The site on the SMC-Scp complex subunit ScpB, from the Patescibacteria group, poses a problem of mixed chemistry. Its helices expose nonpolar and aromatic side chains among acidic and basic ones, so a binder must cover greasy surface while accommodating charges that prefer water.

Target sequence: MEAGPEKSRFFSALESILFAYGEPVKLDKLAVILGLEQAIVNSLVVEYAEKIAQNLESGTVLIRNNDEIQLGTRPGNFVFLEKFLKRDVDEELSSAATEVLTLILYRGPILRSEIDFIRGVNSSYILRMLSMRDLITREKHGLSFVYRPSFGLLKLLGILSPEDLPDFDALNQRLGDLMKKVENFESEIEKDHGTEQ

Starting minibinder, 77 residues: MSKSEKERERRLKKIGLIFLKIMIRHVSDVIDDLDEVRKRNAGAGKLVRQWKKFKKIPEKDLKELKAMKKKVEEELA

The predicted pose of the binder on its target:
């Protein structure tokens, strides 16, 4: 890909895909979508990352982890995003959205079904909205997705990992123990009743 | 501790409080679900005795979570 207009179309398409998708995209999937060899996509992604990083007027940068990439917020804007995110978490996010975000902070990576089970309601819309705000990311897990806090969110909260959250270990141990107790009870009921499945 | 660090710590404590509220509600829902199982099986004496034994465990968890929540609320006050 040598002509400037052709690279510009690739970079524009790449940015649109990453913006609309809102989650990490594997490079082999991107190669299929763009109709390019993976080696060419790798080279163009490296070039795009450098180009967008050098453009200080861009509030976004490319985040890469091995074979996955996504758009994230420029680290230098943490002070602004800290103020904005604090309002979004404390004041502008709905009570329901704050709930889902908090579950993902403490329990991530977590399945949507686990979130729905704990909350007793469907969380699909909220998860999409939080993903669009780059507060969470998702990863394919079998036929579904697991959700985790974005790196941007952790930076905005001023923590290095979710383990820095108050009582993280104690609360996760307690929830894990509860889930084991429920599972054991269901098993005991099946054995005692001679239940046929 | 700087003003900014104090504000960050308070924000993180508020997030922890929200999680505690979520967990308390979830455990309460589990207890309610167990009560519905008992009501549907009122004629099954063995199952009722097993239910009473199992319910003590989530009731203990609920009491402990509420104590943690109260402690966090006092720290934020």
């Amino acid at each position: 890909m040598e002509a400037g207009p052709e690279k510009s179309r690739f970079f524009s398409a790449l940015e649109s895909i990453l913006f609309a998708y809102g989650e990490p995209v594997k490079l082999d999937k991107l190669a299929v979508i763009l109709g390019l060899e993976q080696a060419i996509v790798n080279s163009l992604v490296v070039e795009y990352a450098e180009k967008i990083a050098q453009n200080l007027e861009s509030g976004t940068v490319l985040i890469r982890n091995n074979d996955e990439i996504q758009l994230g917020t420029r680290p230098g804007n943490f002070v602004f995003l800290e103020k904005f995110l604090k309002r979004d978490v404390d004041e502008e996010l709905s009570s329901a959205a704050t709930e889902v975000l908090t579950l993902i902070l403490y329990r991530g990576p977590i399945l949507r079904s686990e979130i729905d089970f704990i909350r007793g309601v469907n969380s699909s819309y909220i998860l999409r909205m939080l993903s669009m705000r780059d507060l969470i990311t998702r990863e394919k897990h079998g036929l579904s997705f697991v959700y985790r806090p974005s790196f941007g969110l952790l930076k905005l909260l001023g923590i290095l990992s979710p383990e820095d959250l108050p009582d993280f270990d104690a609360l996760n141990q307690r929830l894990g123990d509860l889930m084991k107790k429920v599972e054991n009870f269901e098993s005991e009921i099946e054995k005692d009743h001679g239940t046929e499945q | 501790m700087s003003k900014s660090e104090k504000e960050r710590e308070r924000r993180l404590k508020k997030i922890g409080l929200i999680f505690l509220k979520i967990m308390i509600r979830h455990v309460s829902d589990v207890i309610d679900d167990l009560d519905e199982v008992r009501k549907r099986n009122a004629g099954a004496g063995k199952l009722v005795r097993q239910w009473k034994k199992f319910k003590k465990i989530p009731e203990k968890d609920l009491k402990e979570l509420k104590a943690m929540k109260k402690k966090v609320e006092e720290e934020l006050a």

Nothing here is measured: the structures are computed, and each mutation's effect is inferred from how a prediction rates the interface.

The binder meets ScpB with two helices. Each design below is made from the current lead, initially the starting sequence, and compared with it. Mutations carry forward only when their design takes the lead.

## Design 1

Q: In what direction, if any, would R8A with F54Y move binding to ScpB?

A: In neither; predicted binding stays put. Binder Ala8, in the first helix, loses arginine's hydrogen bond to the target's Gly158 backbone. In the second helix, Tyr54 keeps target Phe185 but trades Lys181 and Val182 for packing and a hydrogen bond with Glu188. Gains and losses may cancel.

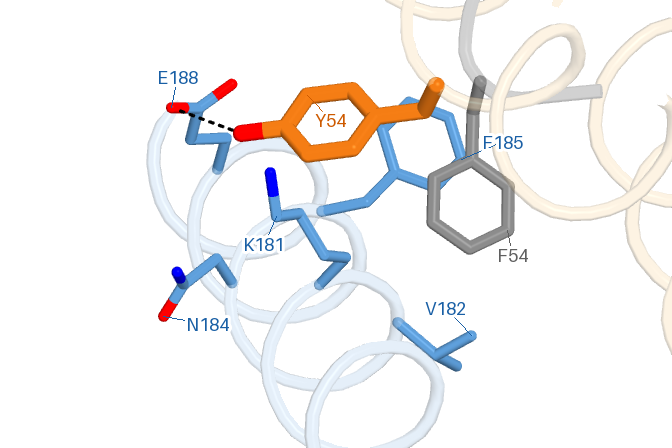
F54Y near target Lys181, Val182, Phe185 and Glu188, with the old side chain gray, the new one orange and target residues blue. Dashes in these pictures mark polar contacts in a single prediction; the description keeps to bonds found in a majority of the models.

## Design 2

Q: Tell me whether R8K affects binding.

A: It doesn't appear to in the prediction. Binder Lys8 rests against target Gly158 and hydrogen-bonds to its backbone just as arginine does, suggesting that either long, basic side chain suits this loop.

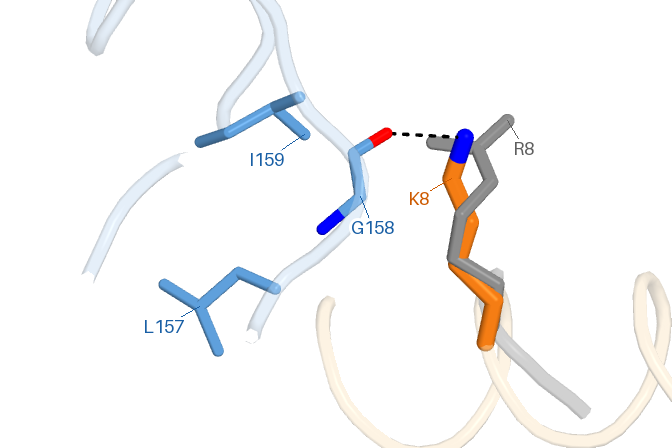
R8K beside target Leu157, Gly158 and Ile159.

## Design 3

Q: Summarise the binding consequence of G16E with W51F.

A: Enhanced binding is predicted, and this becomes the current lead. Binder Gly16 only grazes target Tyr106, whereas Glu16 lies against Tyr106, Pro166 and Asp167, despite sharing the aspartate's charge. Binder Phe51 meets target Phe185 more fully than tryptophan does. Better surface coverage may explain the gain, but neither mutation can be credited alone.

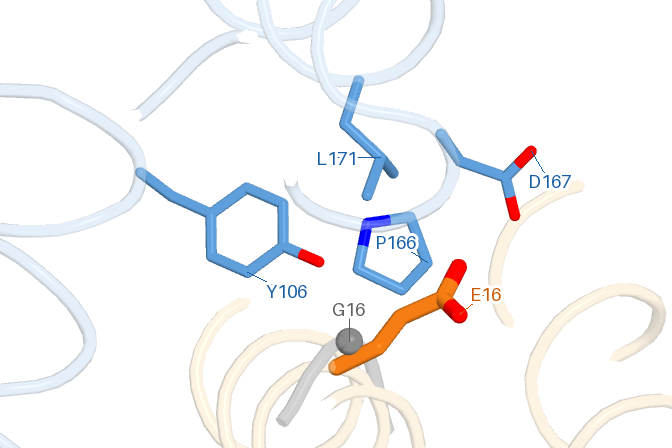
G16E among target Tyr106, Pro166, Asp167 and Leu171.

## Design 4

Q: Does Q50F with F51Q favour binding or disfavour it?

A: Neither, the prediction suggests. Binder Phe50 settles against target Phe185 and Glu188, where glutamine makes little contact, and binder Gln51 still reaches Phe185. The aromatic ring seems able to shift one position along the second helix without consequence.

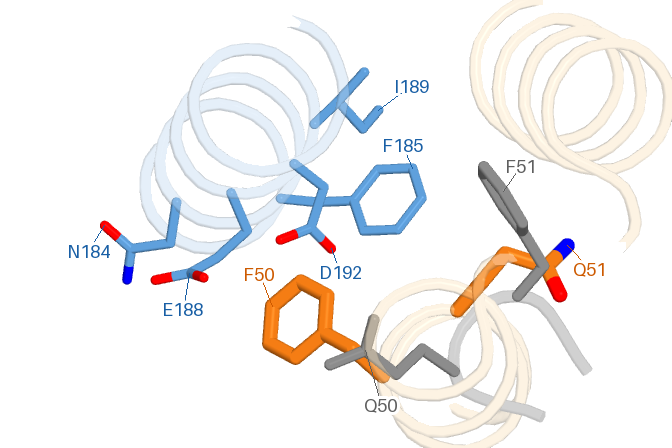
Q50F and F51Q near target Phe185, Glu188, Ile189 and Asp192.

## Design 5

Q: If E16D and F19I were made, would binding suffer?

A: Yes, predicted binding would suffer greatly. Binder Phe19 sits among target Thr102, Leu103, Tyr106, Arg107, Leu171 and Leu175; isoleucine keeps all but Arg107. Binder Asp16 hydrogen-bonds to Tyr106 but remains near the target's negative Asp167. A smaller, branched side chain may fill the ring's space poorly, though the mutations are not tested separately.

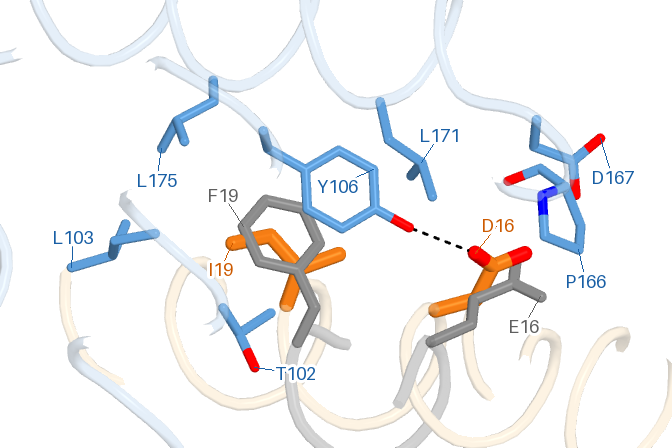
F19I and E16D among target Thr102, Leu103, Tyr106, Asp167 and Leu171.

## Design 6

Q: Which way, if any, would L12D with E16K move binding?

A: Sharply downward, as modelled. Binder Leu12 covers target Ile159 and Pro166, while aspartate keeps only the proline. Binder Lys16 replaces a like-charge pairing with a salt bridge to target Asp167, yet that does not rescue the design. Putting a carboxylate against a nonpolar patch is a plausible cause.

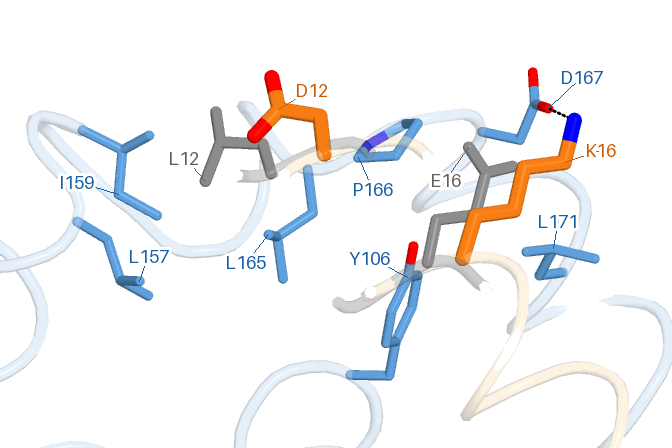
E16K and L12D near target Ile159, Pro166 and Asp167.

## Design 7

Q: Tell me whether E16H with M68N affects binding.

A: It seems to: predicted binding weakens. Binder His16 keeps target Pro166 and Asp167 but loses Tyr106. In the second helix, Asn68 exchanges methionine's packing against target Asp167 and Leu171 for a hydrogen bond to Asp167. Reduced packing at either position could be responsible.

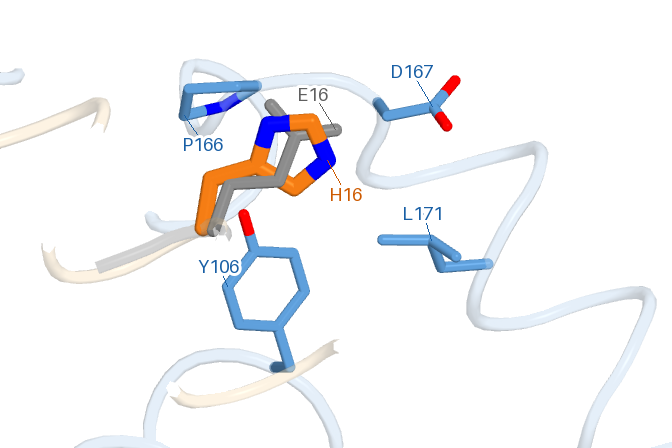
E16H beside target Tyr106, Pro166, Asp167 and Leu171.

## Design 8

Q: Summarise what H26M with V30L does to binding.

A: Binding is predicted to be essentially unaltered. Binder Met26 keeps target Phe117 and swaps Ile118 for Met179 and Val182. Binder Leu30 reaches target Phe185, whereas valine only brushes Val182. Meanwhile binder Phe54 loses target Lys181 and Val182, so packing may simply be redistributed.

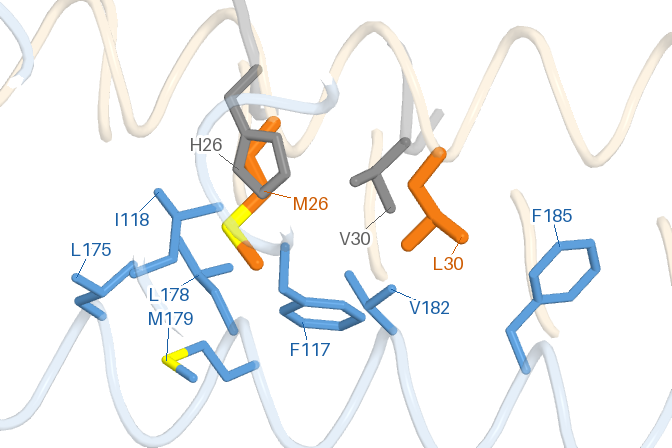
H26M and V30L near target Phe117, Ile118, Met179, Val182 and Phe185.

## Design 9

Q: Does D61L favour binding or disfavour it?

A: It favours predicted binding, and the design becomes the current lead. Binder Asp61, in the second helix, forms a salt bridge with target Arg174. Leucine gives that up but lies against both Arg174 and Leu178. In this setting, nonpolar contact apparently outweighs the ion pair.

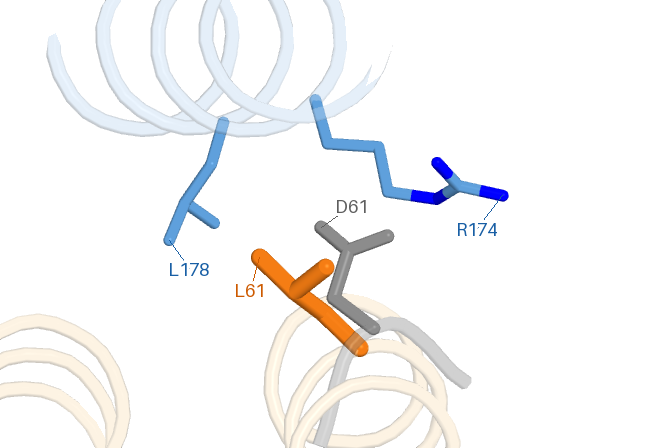
D61L beside target Arg174 and Leu178.

## Design 10

Q: If I15R and E16Q were made, would binding suffer?

A: Yes, severely, according to the prediction. In the current lead, binder Ile15 nestles against target Leu105 and Leu157, with Glu16 against target Pro166 and Asp167. The mutant cannot be placed reliably, so its contacts are unknown. Arginine's charge probably suits the leucines badly, although E16Q may contribute.

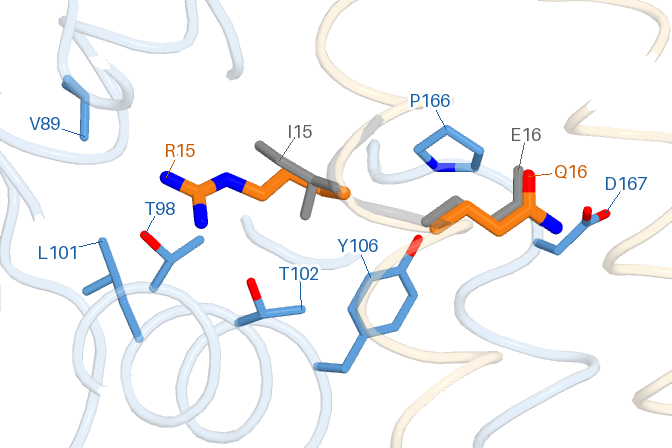
I15R and E16Q laid onto the earlier design's pose, near target Thr102, Tyr106, Pro166 and Asp167.

## Design 11

Q: In what direction, if any, would H26F with V37R move binding?

A: Upward, by prediction, making this the current lead. Binder Phe26 keeps histidine's contacts with target Phe117 and Ile118 and adds Leu175 and Met179, a nonpolar setting suited to a phenyl ring. Binder Arg37 forms a salt bridge with target Glu186, where valine has no lasting contact. Either mutation, or both, may supply the gain.

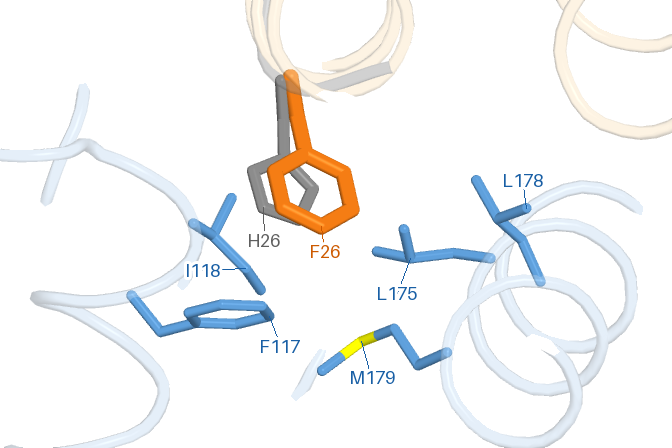
H26F among target Phe117, Ile118, Leu175, Leu178 and Met179.

## Design 12

Q: Tell me whether R8K with L61D affects binding.

A: It seems to: modelled binding weakens. Binder Lys8 stays on target Gly158, adding a backbone hydrogen bond there and contact with Leu157. Binder Asp61 forms salt bridges with target Arg174 and Lys181 and still touches Leu178, but loses leucine's packing against Arg174. Since R8K alone is neutral in Design 2, L61D is the likelier cause.

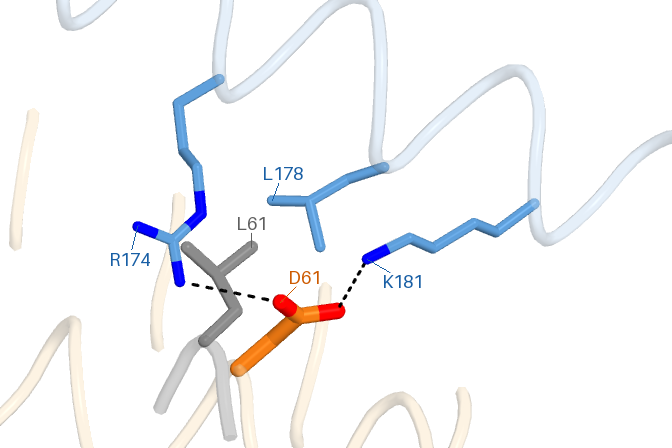
L61D beside target Arg174, Leu178 and Lys181.

## Design 13

Q: Summarise the binding consequence of P58M with L61D.

A: Enhanced binding is expected, and both mutations enter the current lead. Binder Pro58 touches target Leu178, whereas Met58 lies against Lys181. Binder Asp61 again pairs with target Arg174 and Lys181. Given Designs 9 and 12, the benefit probably comes from P58M or the combination. Proline lacks a backbone hydrogen-bond donor, so replacing it may let the second helix sit better.

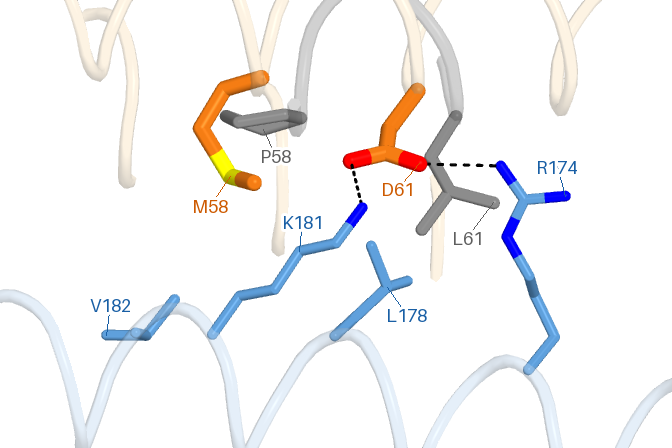
L61D and P58M near target Arg174, Leu178, Lys181 and Val182.

## Design 14

Q: Does R11K with I18A favour binding or disfavour it?

A: Neither, as computed. Binder Arg11 pairs with target Asp88 and Asp90 and hydrogen-bonds to the Leu156 backbone; lysine pairs with Glu82 instead. Binder Ala18 still touches target Thr102. Several acidic partners seem to serve, and isoleucine's bulk appears dispensable.

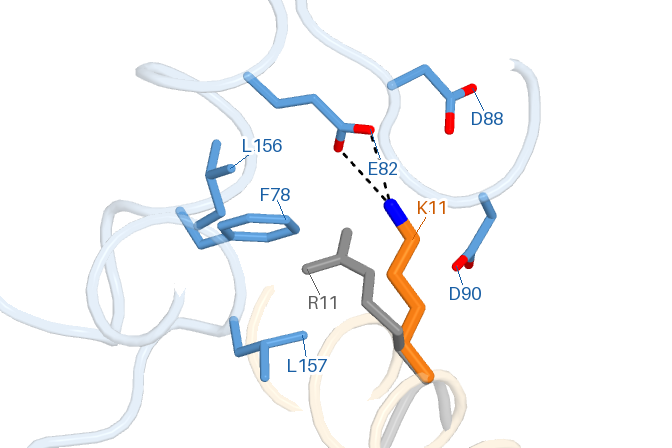
R11K near target Glu82, Asp88, Asp90 and Leu156.

## Design 15

Q: If E16M were made, would binding suffer?

A: No, it is predicted to hold steady. Binder Met16 touches target Pro166, Asp167 and Leu171 just as glutamate does. Removing the negative charge beside Asp167 brings no evident gain, suggesting that packing matters more than charge here.

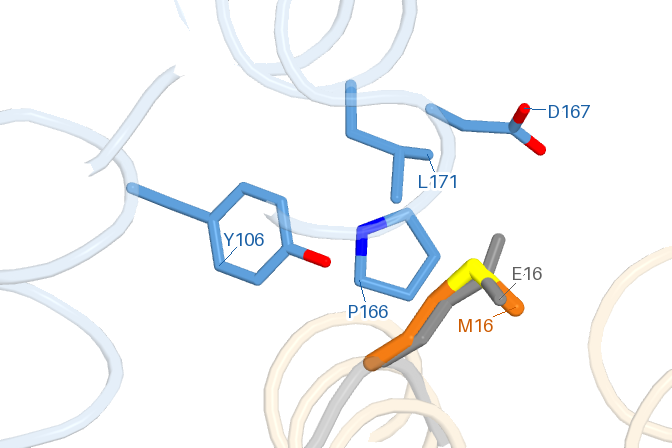
E16M among target Tyr106, Pro166, Asp167 and Leu171.

## Design 16

Q: Which way, if any, would M58E move binding?

A: Neither way; computed binding stays about level. Binder Glu58 only skims target Lys181, which methionine rests against. That contact therefore seems unimportant, fitting the idea that Design 13 benefits from losing proline.

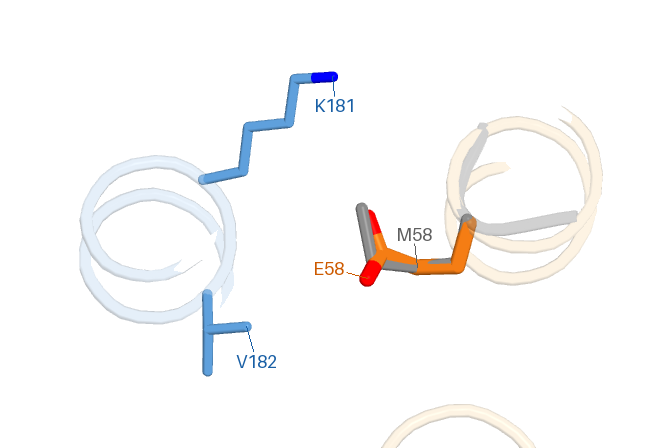
M58E beside target Lys181 and Val182.

## Design 17

Q: Tell me whether A44D with I57T affects binding.

A: It doesn't appear to, as modelled. In the binder's loop, Ala44 has no stable contact and aspartate merely brushes target His193. Binder residue 57 hardly reaches target Lys181 as either isoleucine or threonine. Both positions seem peripheral.

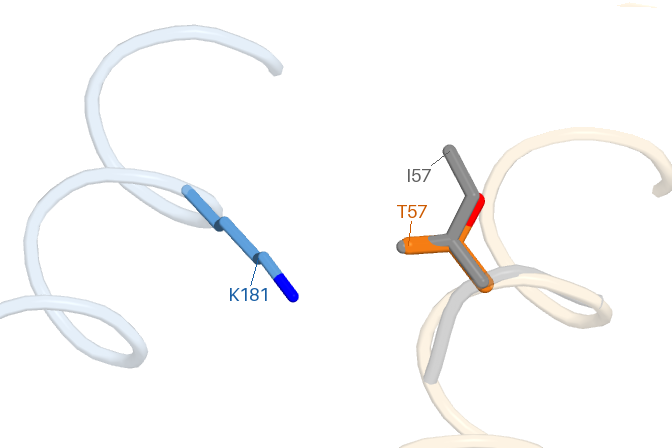
I57T near target Lys181.

## Design 18

Q: Summarise what F51R with M58W does to binding.

A: Reduced binding is predicted. Binder Arg51 loses the ring's contact with target Phe185 and only grazes Ile189. Binder Trp58 spreads beyond target Lys181 onto Leu178 and Val182, while binder Val30 loses Val182. Lost aromatic packing, crowding by tryptophan, or both could explain the drop.

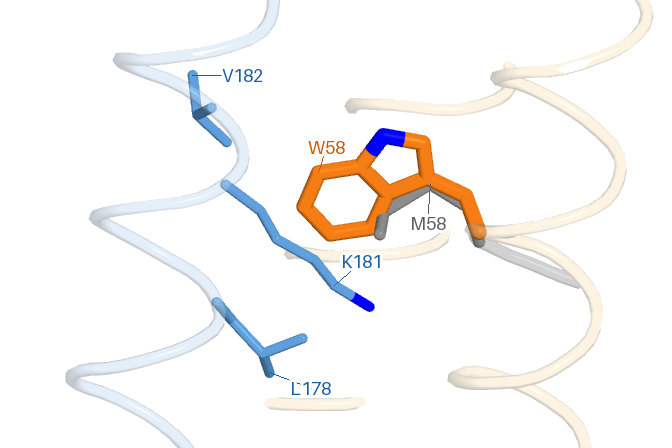
M58W beside target Leu178, Lys181 and Val182.

## What ScpB wants from a binder

The best overall is Design 13, predicted to bind far better than the start. It carries G16E, H26F, V37R, W51F and P58M, with position 61 back at aspartate.

Final sequence: MSKSEKERERRLKKIELIFLKIMIRFVSDVIDDLDERRKRNAGAGKLVRQFKKFKKIMEKDLKELKAMKKKVEEELA

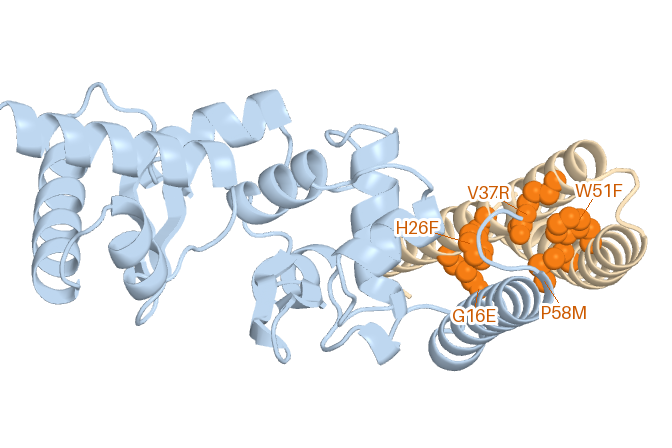
The final complex, with ScpB pale blue, the binder pale orange and side chains that differ from the start as orange spheres.

The predictions favour a nonpolar face on the binder's first helix. Leu12 covers target Ile159 and Pro166, Ile15 meets target Leu157, and Phe19 fills the space around target Tyr106, Leu171 and Leu175. Further along, binder Met23 lies on target Leu175 and Leu178, and Phe26 on target Phe117 and Ile118. Binder position 16 does equally well with glutamate or methionine, both long and flexible.

On the second helix, the predictions favour aromatic packing against target Phe185, supplied by Phe51 and Phe54, and a helix-compatible residue such as methionine or glutamate at 58. Position 61 depends on context: leucine does better alongside Pro58, yet the best design pairs aspartate with Met58. Complementary charges border the nonpolar face, with binder Arg11 at target Asp88 and Asp90, Arg25 at target Glu99, Arg37 at target Glu186, and Asp61 and Glu64 at target Arg174.

The predictions argue most strongly against charge at binder positions 12 and 15 and against losing the ring at 19. They also disfavour His16 with Asn68, and Arg51 with Trp58. Each warning rests on paired mutations, and the largest drops all include a change at 16, so individual blame remains an inference. On balance, the predictions favour preserving nonpolar packing first and placing salt bridges around it.